Scientist: The target is profilin from Hypocreales, with this sequence: MSLVSTGHIAKGAIISAAGDSVWATSTDLQIKPEEMKAIAAIVNGDAAAKDKAFADGLFVGGERYVMARAEERSIYARSKRDGVAIAKTKQAIVIGLHGEAQVAGNASSTVESLADYLISQSY

The starting nanobody, numbered sequentially along its chain, is: EVQLVESGGGVVQPGGSLRLSCVASRITIDDSIFAWYRQTPGNQRDWLATIFDGGSPAYADSVKGRFTVSRDNAKNTVYLQMNSLRPEDTALYYCRDIIYGYWGQGTLVTVSS

Modelled complex:
């Protein structure tokens, strides 16, 4: 909810850490079950899933993003001037999509800040 | 046509250093994001490092602390400084423009006694 109000994120979602359910999402963002599973596998440390994403791309809402960074709990990927920032918490995965009007660093910081907040609330 | 040309590969002993360059033509690198990959025969390309348009880097765990990615927008060039090289770093090294999907042709690095 607050992700979009910052102006740094165009669309957002929060899914379960297992990648099997949607907790919240923007009206016009529909993340497919296989996309959620791939995201969850990467942020949960599956090396094969990470390697596959860097080779083939990460799909979010049917669109292919080229992986730019993947760390233990965080991902950033690009589709031309659009981007997706992802951060895992204890129970959830925060996903933020930005468009051409936004900046990758601000989008990533916004997603990471919400993830930190959720962690502080035991999520 | 857009071209990315890698250079600086060669043969080096374990513990040695090499600096790779990726020169772009027909585009400017200023507003784009570049990454380095490497590939051994029969395997897919492995991501190593990314240099963002603002100059921030990211690294794969296997090379963090040994490799440094950088950019020089005035020379339209992206660099990979490789230190403390090991035999397992032997590979064909590629640069890639992440935003537009262009690949270079690769430069061979061989780390051997």
């Amino acid at each position: 909810m607050s992700l979009v109000s910052t102006g740094h994120i165009a669309k957002g979602a929060i899914i379960s850490a297992a990648g099997d359910s949607v907790w919240a999402t923007s009206t016009d963002l529909q993340i497919k079950p296989e996309e959620m599973k791939a995201i969850a596998a990467i942020v949960n440390g599956d090396a094969a899933a990470k390697d596959k994403a860097f080779a083939d791309g990460l799909f979010v809402g049917g669109e292919r993003y080229v992986m730019a960074r993947a760390e233990e709990r965080s991902i950033y990927a690009r589709s031309k001037r659009d981007g997706v920032a992802i951060a895992k918490t204890k129970q959830a995965i925060v996903i933020g999509l930005h468009g051409e009007a936004q900046v990758a660093g601000n989008a990533s910081s916004t997603v990471e800040s919400l993830a930190d907040y959720l962690i502080s609330q035991s999520y | 046509e857009v071209q990315l040309v890698e250079s600086g590969g060669g043969v080096v002993q374990p513990g040695g250093s090499l600096r790779l360059s990726c020169v772009a033509s027909r585009i400017t690198i200023d507003d784009s994001i570049f990454a380095w990959y490497r590939q051994t025969p029969g395997n897919q390309r492995d991501w190593l490092a990314t240099i963002f348009d603002g100059g921030s880097p990211a690294y794969a765990d296997s090379v963090k602390g040994r490799f440094t990615v950088s950019r020089d927008n005035a020379k339209n060039t992206v660099y990979l400084q490789m230190n403390s090289l090991r035999p397992e770093d032997t590979a064909l090294y590629y640069c890639r423009d992440i935003i537009y999907g262009y690949w270079g042709q690769g430069t061979l690095v061989t780390v051997s006694s």

Colleague: The structures and every rise or fall in binding are computed, with no measurement to confirm them.

Scientist: What happens with A58F in CDR2 together with I98R in CDR3?

Colleague: Predicted binding is much weaker than for the starting design, and the variant has no reliable placement on the target. Originally, the binder's Ala58 rests against profilin's Arg69, and Ile98 against profilin's Val66 and Arg78. Phenylalanine may crowd the first site, and arginine may be repelled at the second, but their effects can't be separated.

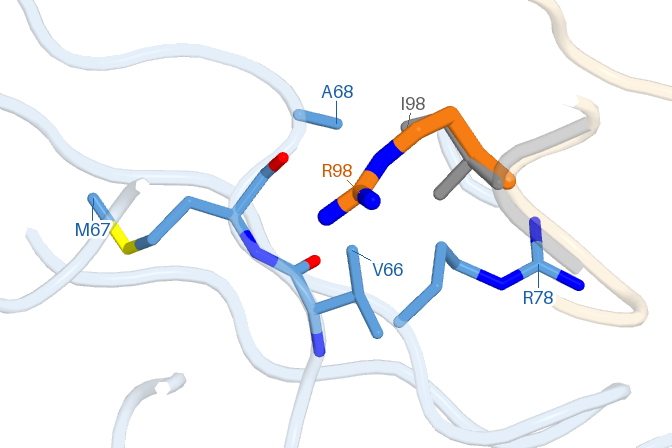
I98R is overlaid on the earlier pose near Val66, Met67, Ala68 and Arg78, with the old side chain gray, the new one orange and target residues blue. These views use one predicted model apiece and draw its polar contacts as dashes; the text follows the consensus of the predictions, so the two can differ.

Scientist: What about F52P, in CDR2?

Colleague: It scores far below the starting design, which remains the current lead. The binder's Phe52 lies across the target's Ala68, Arg69 and Tyr76, and with proline the binding mode is uncertain. Proline removes the broad aromatic face and restricts the backbone, either of which could matter.

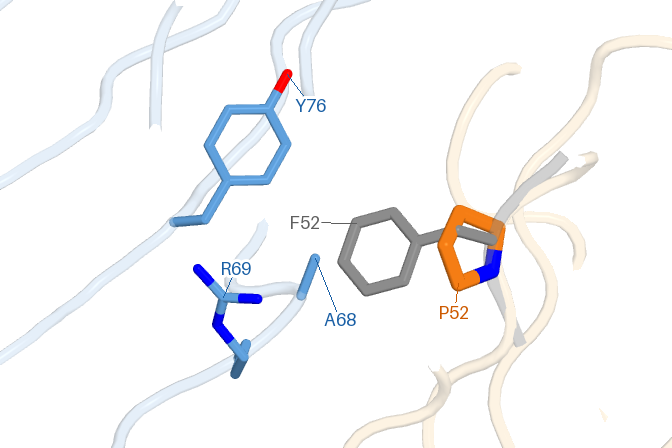
F52P is placed on the earlier pose beside target Ala68, Arg69 and Tyr76.

Scientist: And I99L, in CDR3?

Colleague: Predicted affinity decreases. The lead's Ile99 touches the target's Arg78 and Lys80, while the leucine variant yields no dependable complex. Leucine is just as hydrophobic but branches farther from the backbone, so shape may matter here. Neither side chain can pair with those positive charges.

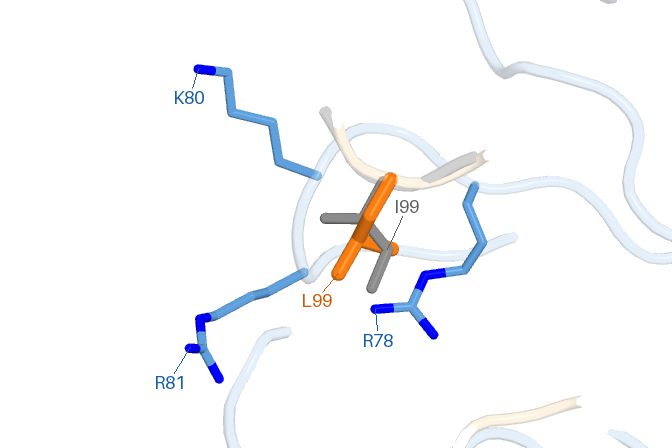
I99L is shown with target Arg78, Lys80 and Arg81.

Scientist: How does I33V in CDR1 do alongside R96Y in CDR3?

Colleague: The pair scores far below the current lead. In the lead, Ile33 only grazes the target's Arg78, and Arg96 sits close to the target's Arg64, a like charge. Removing that repulsion might seem helpful, yet the variant's position on profilin is unresolved. Either substitution could be responsible.

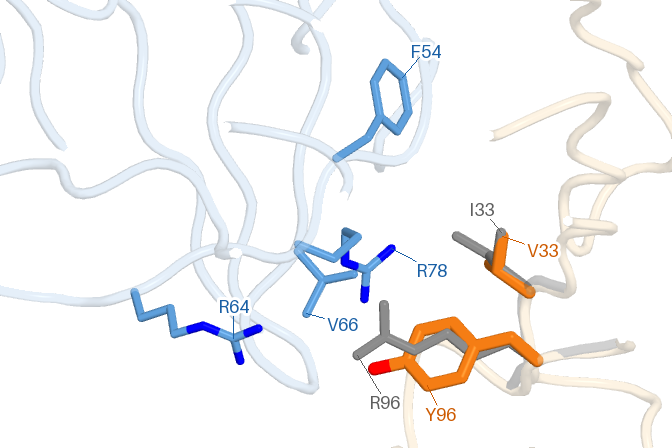
R96Y and I33V are overlaid on the earlier pose near target Phe54, Arg64, Val66 and Arg78.

Scientist: Suppose I33V is paired with F52Y.

Colleague: Predicted binding is again far weaker, with no trustworthy pose. Valine shortens a binder side chain that hardly reaches the target's Arg78. Tyrosine keeps the ring that covers the target's Ala68, Arg69 and Tyr76, but adds a hydroxyl needing room and a polar partner. Since I33V never appears alone, I can't single out the hydroxyl.

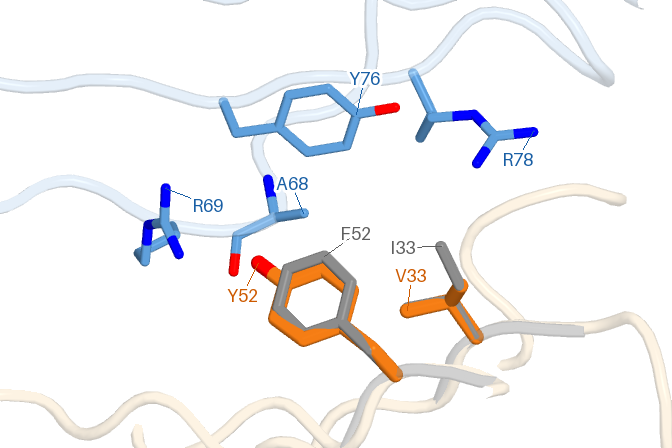
F52Y and I33V are set on the earlier pose with target Ala68, Arg69, Tyr76 and Arg78.

Scientist: What does R96W do by itself?

Colleague: Predicted affinity decreases sharply. Tryptophan removes the binder's positive charge near the target's Arg64, but no convincing complex results. Both aromatic replacements here fare poorly, so perhaps a rigid ring can't fit where the slender, flexible arginine does. A nearby like charge doesn't make a residue dispensable.

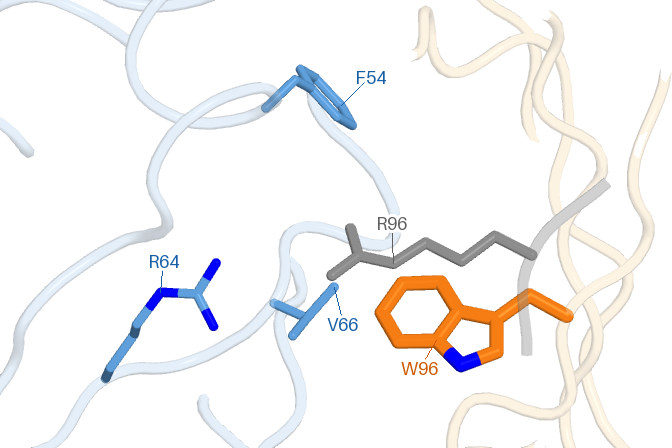
R96W appears beside target Phe54, Arg64 and Val66.

Scientist: How about F52T?

Colleague: That scores far below the current lead, and its docking is uncertain. Threonine is small and partly polar, and probably can't span the target's Ala68, Arg69 and Tyr76 as phenylalanine does. It lacks proline's backbone constraint, which suggests that losing the ring is costly in itself.

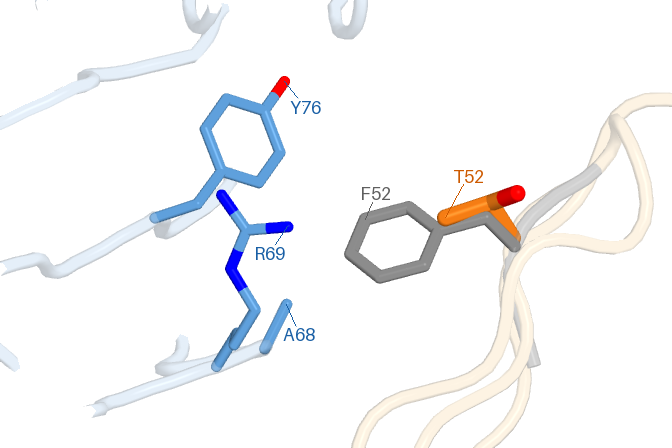
F52T is superimposed on the earlier pose near target Ala68, Arg69 and Tyr76.

Scientist: And T50N in CDR2 with I99F?

Colleague: Together they make predicted binding much weaker. The lead's Thr50 both touches the target's Ala68 and hydrogen-bonds to its backbone. Asparagine can also hydrogen-bond, but with a different reach, while phenylalanine brings uncharged bulk toward the target's Arg78 and Lys80. With two substitutions and no settled pose, the cause stays open.

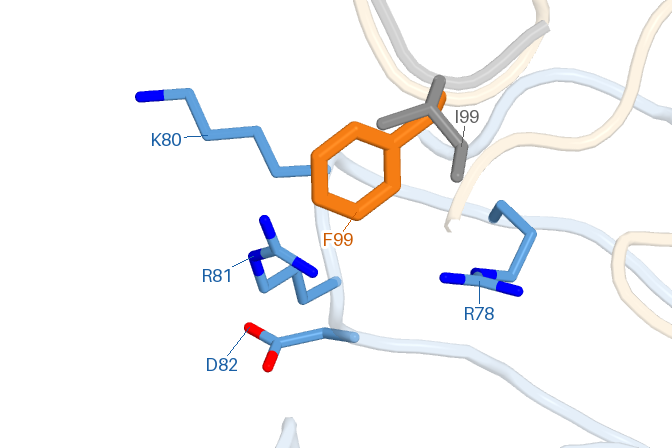
I99F is drawn with target Arg78, Lys80, Arg81 and Asp82.

Scientist: What is the effect of P57T, in CDR2?

Colleague: Predicted affinity decreases. The binder's Pro57 has no persistent contact with profilin, and the threonine variant can't be placed with confidence, so contacts don't explain this. Proline might help hold the loop in shape.

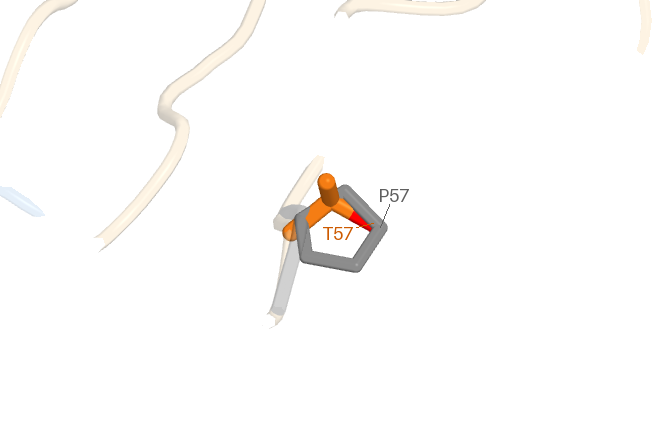
P57T is overlaid on the earlier pose, with no target residue close enough to draw.

Scientist: What comes of I98E?

Colleague: The variant scores far below the current lead and has no well-defined pose. An acid might look suited to the target's Arg78, but the binder's Ile98 also covers the target's Val66. Both charges have now fared poorly here, though arginine came with another substitution. I infer that this spot needs nonpolar contact.

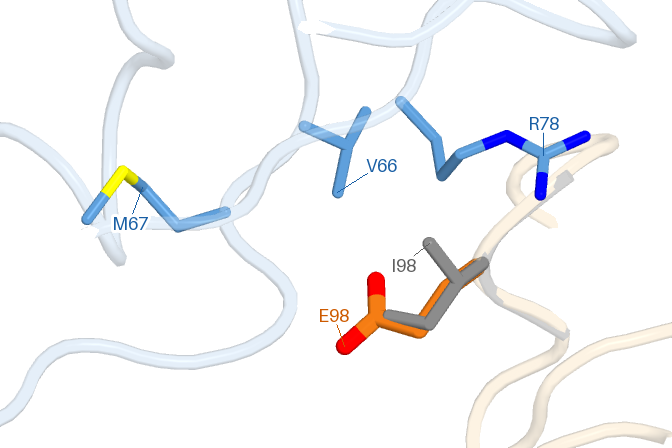
I98E is placed on the earlier pose by target Val66, Met67 and Arg78.

Scientist: And I99D?

Colleague: Predicted binding is much stronger, and this becomes the current lead. Like isoleucine, the binder's Asp99 touches the target's Arg78 and Lys80. It adds salt bridges to the target's Arg78 and Arg81, plus a backbone-to-backbone hydrogen bond with Lys80. Next door, the binder's Tyr100 gives up its hydrogen bond to Arg81 and settles against Lys80. A short acid appears to complement this basic patch as hydrophobic side chains cannot.

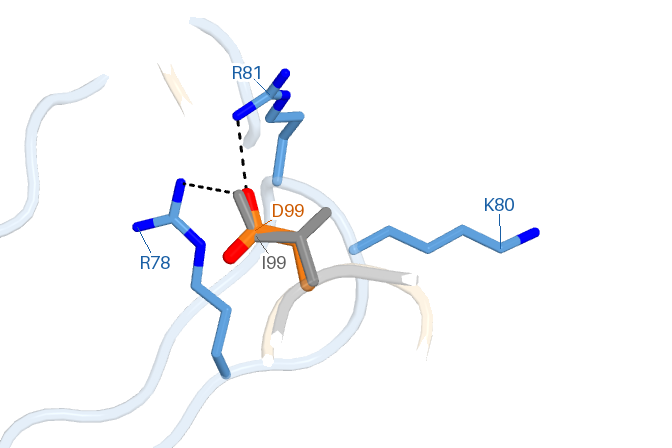
I99D is shown among target Arg78, Lys80 and Arg81.

Scientist: With Asp99 carried forward, what do T50L and A58Q do?

Colleague: They score below the current lead. The binder's Leu50 loses threonine's hydrogen bond to the target's Ala68 backbone and only brushes Ala68 and Tyr76. Its Gln58 hydrogen-bonds to the target's Arg69 and Ser108.

The interface also rearranges. The binder's Asp31 gains a salt bridge to profilin's Arg81, Ile33 meets profilin's Tyr76, and Tyr37 hydrogen-bonds to the Ala68 backbone. Meanwhile the binder's Trp47 leaves profilin's Phe54, Phe52 leaves profilin's Arg69, and Arg96 moves away from profilin's Arg64. The new bonds apparently don't repay the lost packing, though neither substitution is isolated.

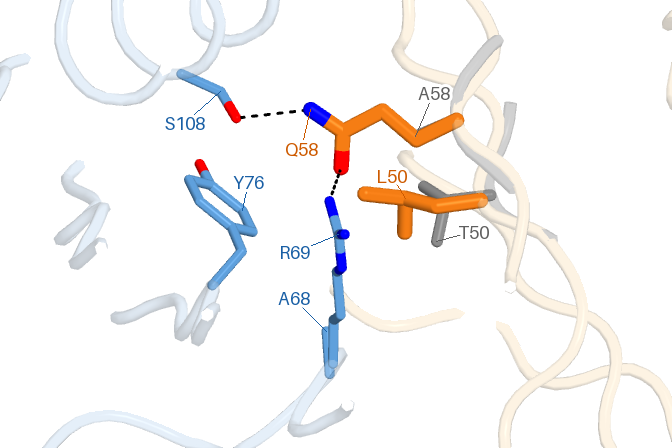
A58Q and T50L are shown near target Ala68, Arg69, Tyr76 and Ser108, with the old binder laid onto the new pose.

Scientist: How does F52E fare?

Colleague: Predicted affinity decreases steeply, and no clear binding mode emerges. Glutamate could in principle pair with the target's Arg69, but it offers no flat face for the target's Ala68 and Tyr76. The binder's phenylalanine seems to supply a shape that charge can't replace.

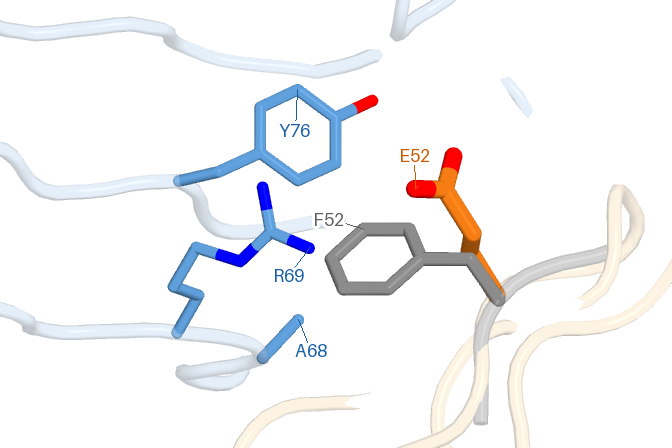
F52E is overlaid on the earlier pose beside target Ala68, Arg69 and Tyr76.

Scientist: What about S56P and A58V, both in CDR2?

Colleague: Predicted binding is essentially unchanged, so the lead stays. Binder position 56 makes no lasting contact as serine or proline. Val58 keeps alanine's contact with the target's Arg69 and also reaches Glu71, while the binder's framework Gln44 meets the target's Ala55. However, the binder's Phe52 loses the target's Tyr76, and Asp99 no longer packs against the target's Arg78. These gains and losses may cancel.

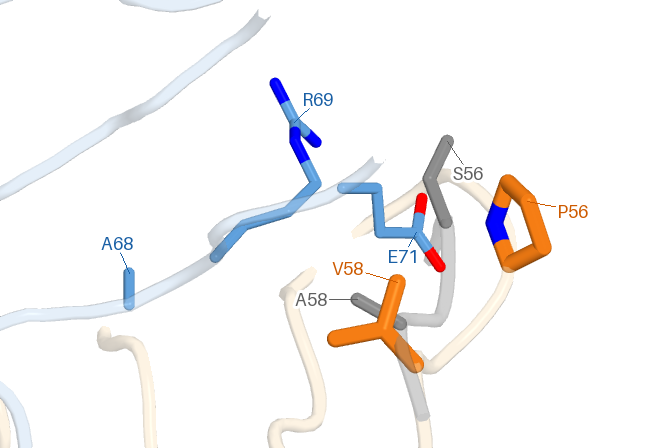
A58V and S56P are shown with target Ala68, Arg69 and Glu71.

Scientist: And D99E?

Colleague: It scores below the current lead. The binder's glutamate keeps the same packing, both salt bridges to the target's Arg78 and Arg81, and the backbone bond to the target's Lys80. The contacts therefore don't explain the drop. The longer side chain may lose more freedom on binding or fit less comfortably.

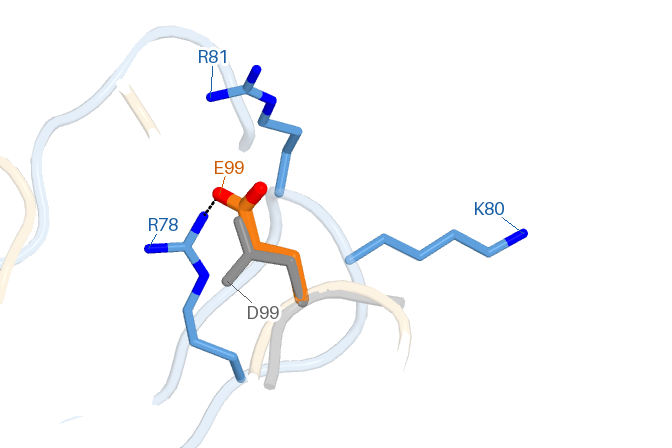
D99E is drawn beside target Arg78, Lys80 and Arg81.

Scientist: What happens with P57Y plus Y100D?

Colleague: Predicted binding is weaker. Binder position 57 still has no stable contact. In CDR3, Asp100 replaces tyrosine's packing on the target's Lys80 with a salt bridge, but the binder's Asp99 loses its packing against the target's Arg78 and Lys80. The second acid may disturb the first, although losing Pro57 was unfavorable before and could account for this too.

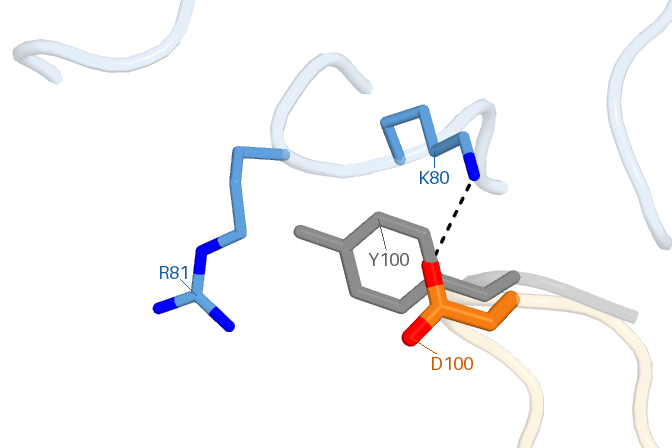
Y100D is shown near target Lys80 and Arg81.

Scientist: How does I98V compare?

Colleague: Predicted affinity increases, making it the current lead. The binder's Val98 retains contact with the target's Val66 and Arg78 and adds Ala68, although the binder's Asp99 stops packing against Arg78. Valine is nonpolar and branched like isoleucine but one carbon smaller, which may let the loop sit closer to the target's strands.

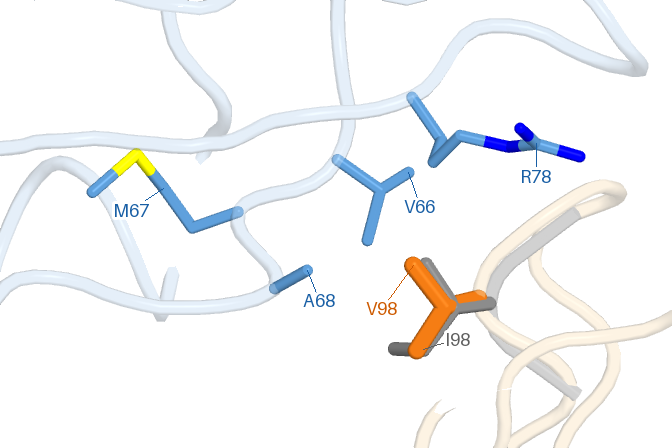
I98V is shown with target Val66, Met67, Ala68 and Arg78.

Scientist: Keeping Asp99 and Val98, what about A58S with G101D in CDR3?

Colleague: This variant scores above the current lead and takes its place. The binder's Ser58 touches the target's Arg69, as alanine did. Gly101 had no consistent contact, whereas Asp101 forms a salt bridge with the target's Arg64 and rests on the target's Val66. The binder's Arg96 also gains a hydrogen bond to the backbone of the target's Phe54. The acid plausibly offsets the repulsion between the two arginines, but neither substitution appears alone, so the credit belongs to the pair.

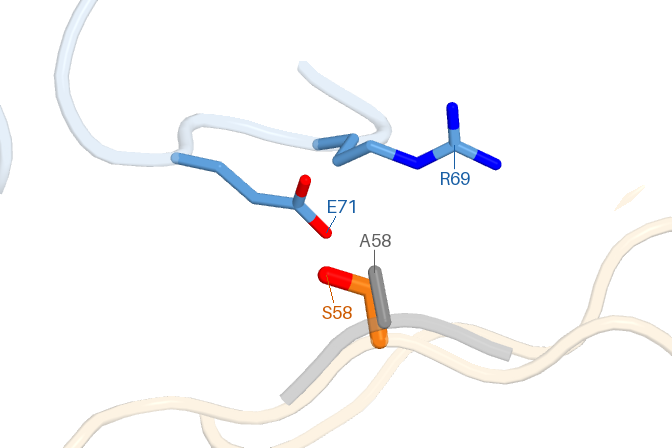
A58S is drawn near target Arg69 and Glu71.

Scientist: And Y100M on that background?

Colleague: Predicted binding is about the same, and the lead keeps tyrosine. The binder's Tyr100 lies against the target's Lys80, which methionine only skims. That contact appears to contribute little.

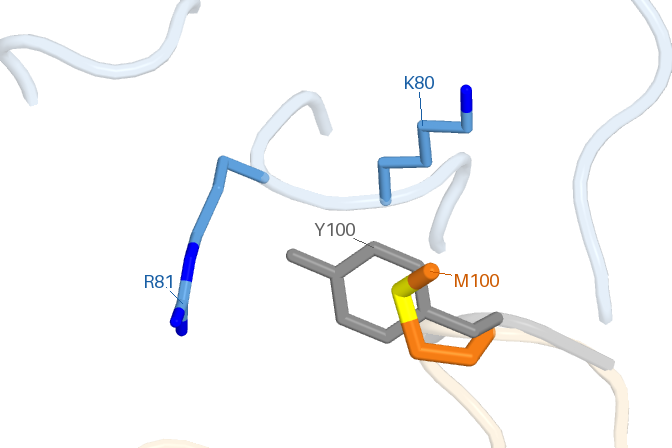
Y100M appears beside target Lys80 and Arg81.

Scientist: Which design is best overall?

Colleague: The one carrying A58S, I98V, I99D and G101D. Its predicted binding is far stronger than the starting design's, and its interface is modelled with confidence. Its sequence is: EVQLVESGGGVVQPGGSLRLSCVASRITIDDSIFAWYRQTPGNQRDWLATIFDGGSPSYADSVKGRFTVSRDNAKNTVYLQMNSLRPEDTALYYCRDVDYDYWGQGTLVTVSS

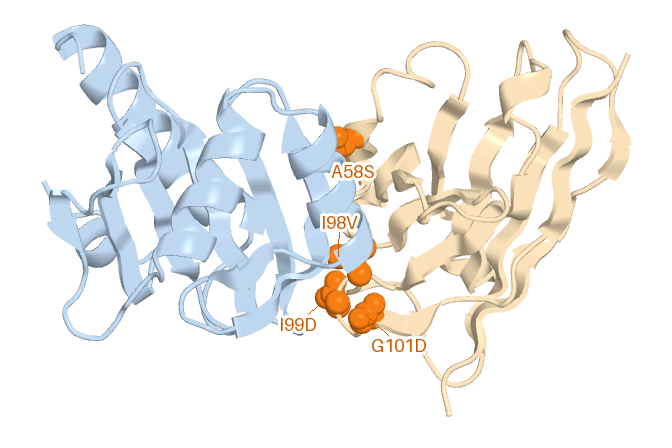
The final complex has the target in pale blue, the binder in pale orange and the side chains that differ from the start as orange spheres.

Scientist: So what does this target want from a binder?

Colleague: The predictions favor precisely placed acids around a nonpolar center. In CDR3, that means aspartate at 99 for the target's Arg78 and Arg81, and a compact valine at 98 over the target's Val66 and Ala68. Aspartate at 101, facing the target's Arg64, is favored in combination with Ser58. Arg96 is worth keeping despite its like-charged neighbor, while binder position 100 tolerates methionine.

In CDR2, they favor Phe52 across the target's Ala68, Arg69 and Tyr76, Thr50 bonding to the Ala68 backbone, Pro57, and a small residue at 58. The binder's framework Tyr37 and Trp47 cover the target's Phe54.

On the binder, the predictions argue against replacing Phe52 or Pro57, putting a ring at 96 or a charge at 98, and using a hydrophobic residue or a longer acid at 99. Although this face of profilin is rich in positive charge, an added acid is favored only where it fits without sacrificing nonpolar packing.